A surface that mixes greasy side chains with acids and hydroxyls poses a double problem: a binder must cover the hydrophobic parts while finding partners for the polar groups it takes out of water. The site considered here, on an inhibitor I9 domain-containing protein from Rhizopus, presented such a mixture across its strands and loops.

Target sequence: MRIYLLTAALLLLYATLVYADYKYILGLKSDATDEEYKTARKNIESMGGKVTYEFHSTMKAFAFIVPDNTIATKEQPAFVDFLEEDKTVHIYDK

Starting minibinder, 66 residues: PKFYSPEELFEILKKEFKDDDVIRYLIENGNYAPKLIEKLMENFEKKGDSVELIKQFVKYLKEKKQ

All structures and binding effects described here were computed with a model, and none was measured.

At the start, the binder's second helix lay against target Tyr53, Phe55 and the loop from His56 to Met59. Its third helix met target Ile25, Met59, Phe82 and Glu84. Each candidate was made from the best design so far and compared with it.

The first candidate changed alanine 33 to tyrosine, in a binder loop where alanine only grazed target Ile25 and Glu84. It scored above the starting design and was kept. Tyrosine packed against target Ile25 and Asp86 and hydrogen-bonded to the latter. Its ring and hydroxyl probably suited a spot where hydrocarbon and carboxylate lay side by side.

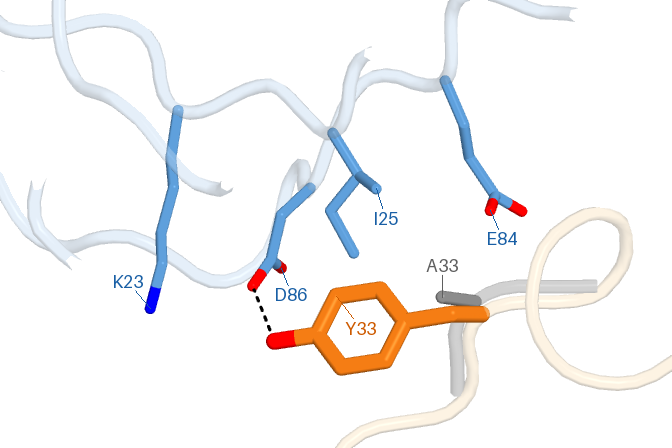
Alanine 33 to tyrosine, with the old side chain gray, the new one orange, and target residues including Ile25 and Asp86 blue. Each close-up shows one of several predicted models, with close polar atoms joined by dashes; only those that persist from model to model count as bonds in the text.

In the third helix, leucine 36 was changed to lysine. Leucine had rested on target Ile25, Met59 and Phe82, with a backbone hydrogen bond to Glu84. The replacement was computed to be strongly unfavorable and was dropped. No reliable binding arrangement emerged, plausibly because burying a charge among those hydrophobic residues was too costly.

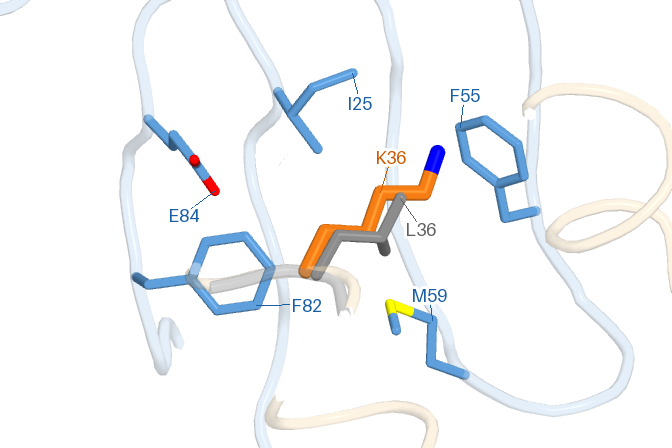
Leucine 36 to lysine, beside target Ile25, Met59 and Phe82.

Next came asparagine 31 to valine, at a binder loop residue that hydrogen-bonded to target Asp86 and Thr88. The candidate scored about level with the best design so far, and asparagine stayed. Valine only brushed those partners, suggesting that the bonds added little net benefit, although binder Asn43 also gained a contact with target Thr58.

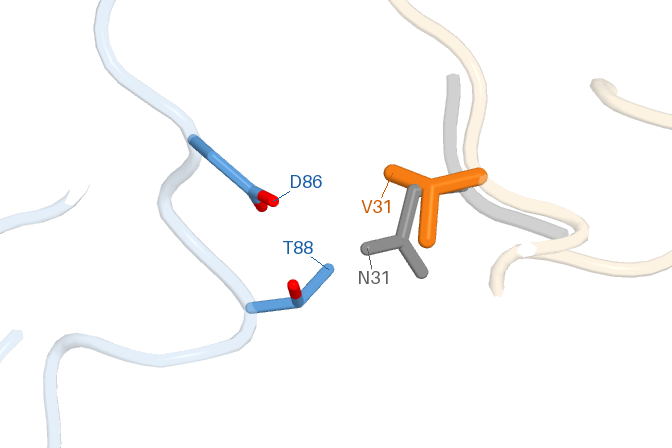
Asparagine 31 to valine, with target Asp86 and Thr88.

Asparagine 29 to lysine and glycine 30 to glutamate were tried together, where the second helix ran into a loop. Neither original residue had a steady contact with the target. The pair outperformed the best design so far in silico and was carried forward. The new residues made no lasting contacts either, so the interface did not explain the gain.

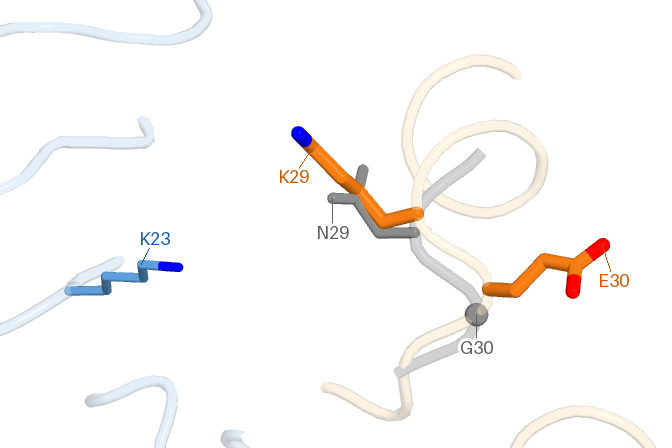
Asparagine 29 to lysine and glycine 30 to glutamate, with target Lys23.

Lysine 65 to asparagine altered a fourth-helix residue with no consistent partner on the target. This replacement was computed to be favorable and was retained. Asparagine likewise found no steady partner in this model. Elsewhere, binder Asp21 gained a hydrogen bond to the backbone of target Thr58, though its connection to the replacement was unclear.

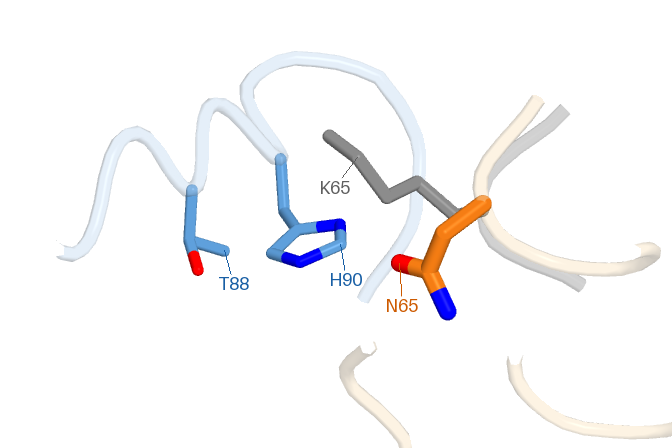
Lysine 65 to asparagine, with target Thr88 and His90.

Aspartate 21, in the second helix, was then changed to tyrosine. The aspartate had packed against target Phe55 and hydrogen-bonded to the Ser57 side chain and the backbone of His56, Ser57 and Thr58. The candidate scored below the best design so far and was set aside. Tyrosine merely skimmed Phe55, and neighboring binder residues lost contacts with the target loop. A compact carboxylate could apparently gather the loop's hydrogen-bond donors as a bulky ring could not.

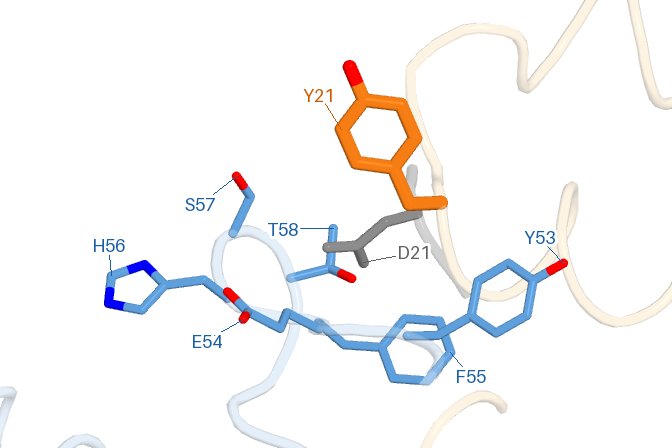
Aspartate 21 to tyrosine, with target residues Tyr53 through Thr58.

Another candidate combined lysine 35 to arginine with leucine 36 to methionine. Lysine had lain against target Phe82 and Glu84, and leucine against Ile25, Met59 and Phe82. Predicted binding was essentially unchanged, and neither was adopted. Both new residues preserved those contacts and their backbone bonds to Glu84, and methionine also reached target Phe55, while binder Asp20 and Asp21 lost some contacts. Similar chemistry seemed to be tolerated here.

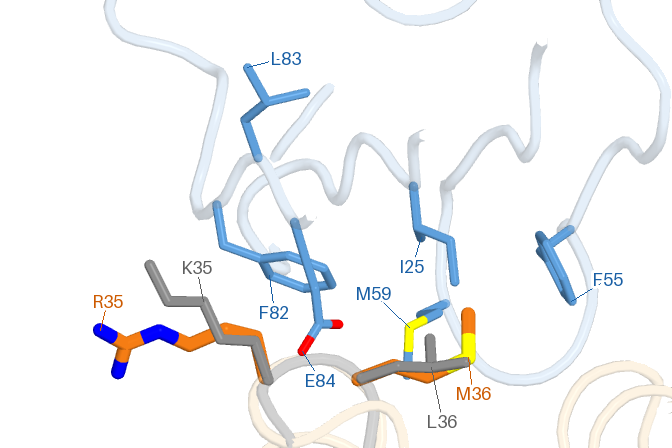
Lysine 35 to arginine and leucine 36 to methionine, with target Phe55, Phe82 and Glu84.

Leucine 36 to methionine was also tried with asparagine 31 to glycine and lysine 35 to glycine. Leucine occupied its hydrophobic patch, asparagine touched target Thr88, and lysine met Phe82 and Glu84. This combination underperformed by a wide margin in silico and was discarded. The binder shifted, the glycines made little or no contact, and both backbone bonds to Glu84 vanished. Glycine may have loosened the third helix and preceding loop, but no single replacement could be blamed.

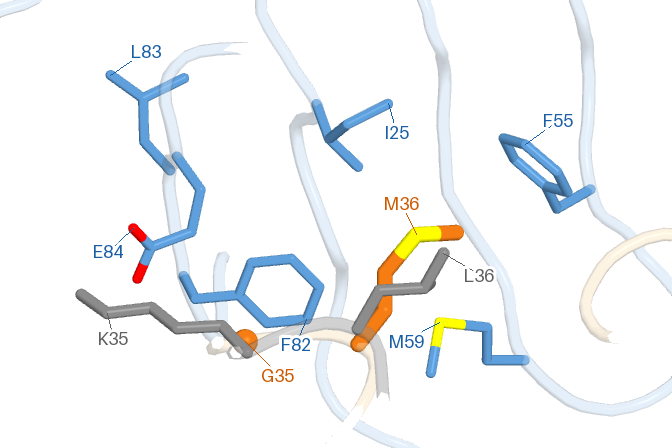
Lysine 35 to glycine and leucine 36 to methionine, with target Met59, Phe82 and Glu84.

Tyrosine 25 to methionine was paired with proline 34 to histidine. The tyrosine, in the second helix, had covered target Tyr53, Phe55 and Ala63, while the proline, in the third, lightly touched Glu84. The pair scored far below the best design so far and was dropped. The binder took up a different position, with neither new residue steadily engaged. Lost aromatic packing or an altered start to the third helix could each have contributed.

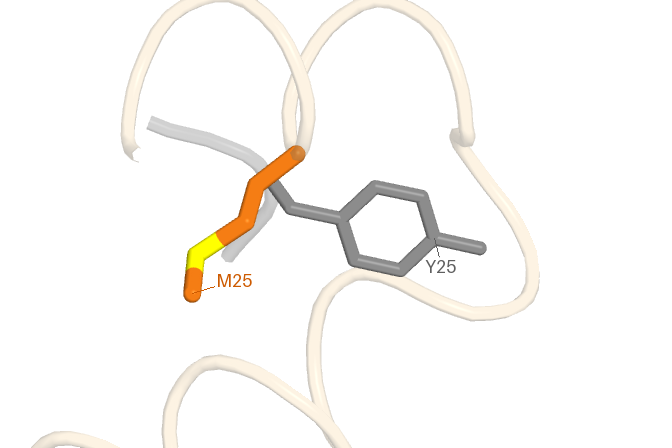
Tyrosine 25 to methionine, with the old binder superimposed on the new arrangement.

Tyrosine 33 to asparagine replaced the loop residue that packed against target Ile25 and hydrogen-bonded to Asp86. It was computed to be highly unfavorable, so tyrosine remained. Asparagine made only glancing contacts, and binder Leu36 lost its hold on target Phe82 and Glu84. A short polar side chain probably lacked the reach and nonpolar surface to cover Ile25.

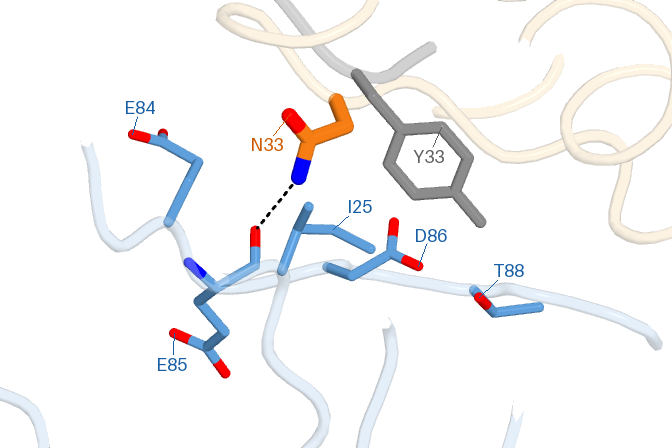
Tyrosine 33 to asparagine, with target Ile25, Glu84 and Asp86.

Aspartate 20 to arginine came together with lysine 35 to threonine. The aspartate, in a loop, had hydrogen-bonded to target Thr58, and the lysine had leaned on Phe82 and Glu84. The result was neutral in silico, and the pair was not kept. Arginine lost the Thr58 bond, whereas threonine maintained the packing and added a hydrogen bond to Glu84. The effects may have cancelled, or both may have been small.

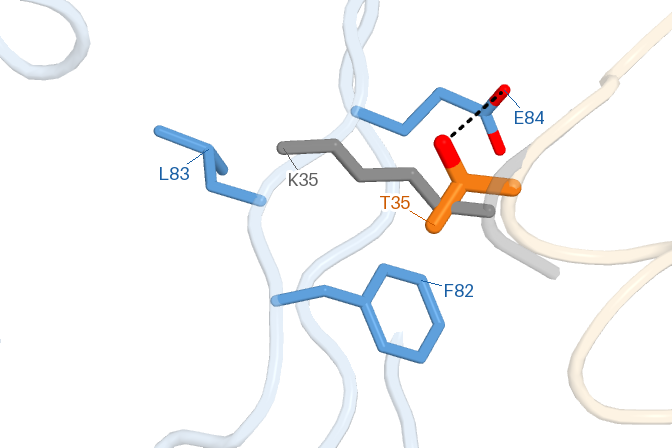
Lysine 35 to threonine, beside target Phe82, Leu83 and Glu84.

Aspartate 19 to glutamine changed a loop residue whose backbone hydrogen-bonded to target Ser57. The candidate scored much the same as the best design so far, which stayed in place. Glutamine made the same bond, as was reasonable for a contact that did not use the side chain.

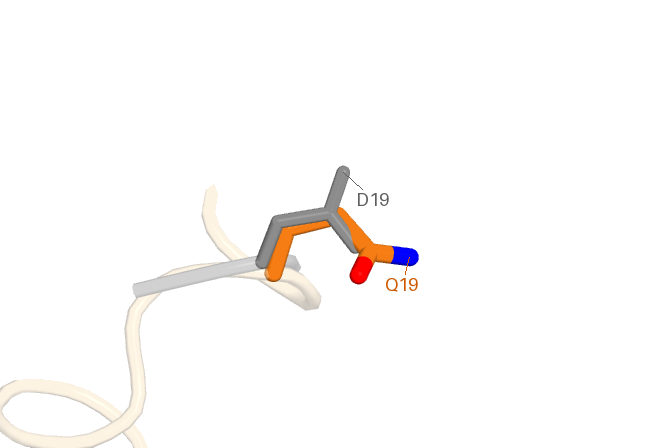
Aspartate 19 to glutamine in the binder.

Tyrosine 33, the partner of target Ile25 and Asp86, was next changed to arginine. This candidate underperformed in silico and was not retained. Arginine did pack against target Ile25, Glu84 and Asp86, and formed a salt bridge with Asp86. Perhaps the ion pair did not repay the cost of ordering and desolvating a flexible, charged chain, while a rigid ring better suited Ile25.

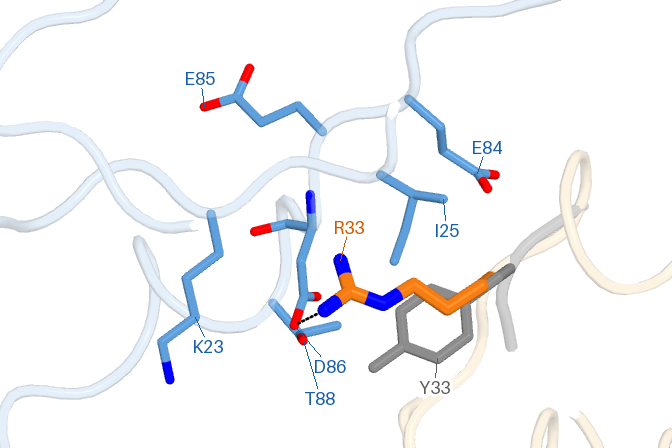
Tyrosine 33 to arginine, with target Ile25, Glu84 and Asp86.

Phenylalanine 10 to lysine, aspartate 20 to asparagine and leucine 36 to methionine were then combined. The phenylalanine, in the first helix, had no steady target contact; the aspartate met target Thr58, and the leucine Ile25, Met59 and Phe82. The candidate scored above the best design so far, and all three were kept. Lysine stayed off the interface, asparagine preserved the Thr58 contacts, and methionine exchanged Ile25 for target Phe55. The contacts did not single out a cause, and methionine had brought no gain in earlier combinations.

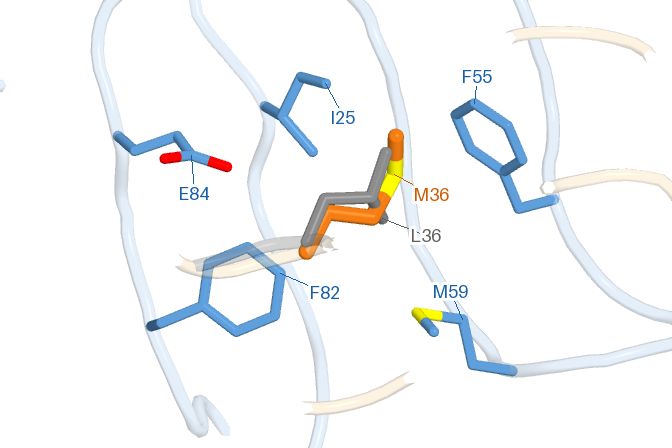
Leucine 36 to methionine, with target Ile25, Phe55, Met59 and Phe82.

Tyrosine 25 to leucine replaced the ring lying on target Tyr53, Phe55 and Ala63. The change was computed to be unfavorable and was left behind. Leucine still met both aromatic residues but no longer reached Ala63, suggesting that the ring's length and flat shape mattered along with hydrophobicity.

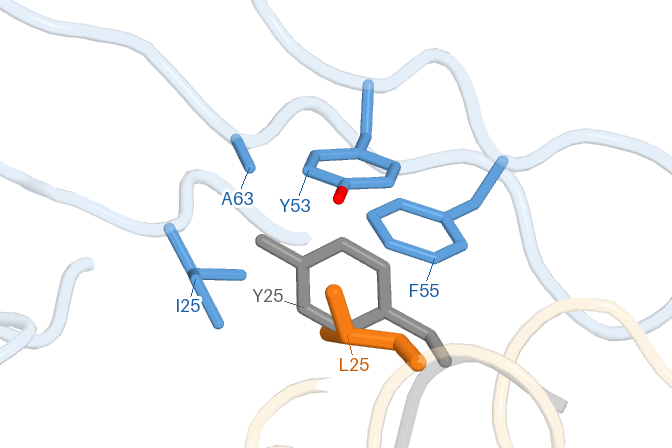
Tyrosine 25 to leucine, with target Tyr53, Phe55 and Ala63.

Aspartate 21 to serine, valine 22 to tyrosine and tyrosine 33 to valine were made together. On the target, the aspartate had bonded to His56 through Thr58, the valine had touched Phe55, Thr58 and Met59, and the tyrosine Ile25 and Asp86. Scoring far below the best design so far, the candidate was discarded. Serine bonded to the backbone of target Glu54 instead of the loop, and binder Val33 lost the Ile25 packing and Asp86 hydrogen bond. Binder Tyr22 kept valine's contacts and added a bond to the Met59 backbone. The losses at positions 21 and 33 were plausible causes, but their effects could not be separated.

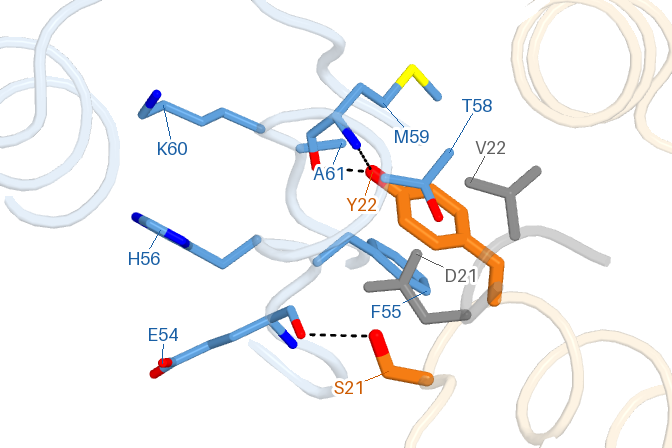
Aspartate 21 to serine and valine 22 to tyrosine, with target Glu54, Phe55, Thr58 and Met59.

The best design overall carried Lys10, Asn20, Lys29, Glu30, Tyr33, Met36 and Asn65. It scored far above the start, with a confidently predicted interface in which Asn65 now rested on target Thr88.

Final sequence: PKFYSPEELKEILKKEFKDNDVIRYLIEKENYYPKMIEKLMENFEKKGDSVELIKQFVKYLKEKNQ

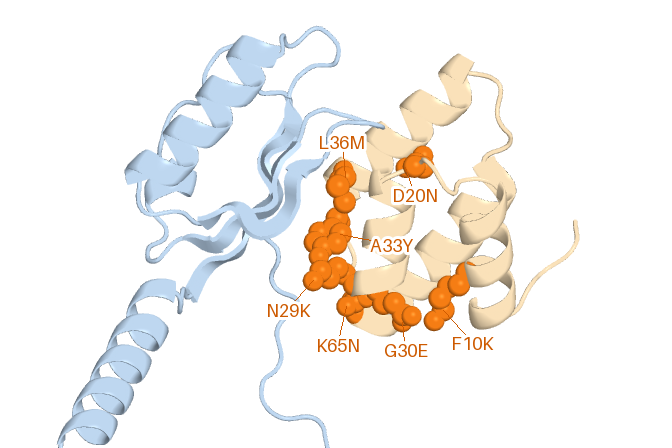
The final complex, with the target pale blue, the binder pale orange, and side chains differing from the start as orange spheres.

For this target, the predictions favored a compact hydrogen-bond acceptor, aspartate, at binder position 21, facing the target's His56 to Thr58 loop. They favored tyrosine at 25, spanning target Tyr53, Phe55 and Ala63, and at 33, linking target Ile25 and Asp86. Position 36 suited leucine or methionine against target Met59 and Phe82, with the backbone at 35 and 36 bonded to Glu84. Binder Val22 added packing, and the unvaried Lys39 paired with target Asp81. Positions 19, 20, 31 and 35 allowed some latitude. The predictions disfavored lysine at 36, a bulky ring at 21, smaller or charged substitutes for the interface tyrosines where tried, and, less certainly, glycines in and just before the third helix.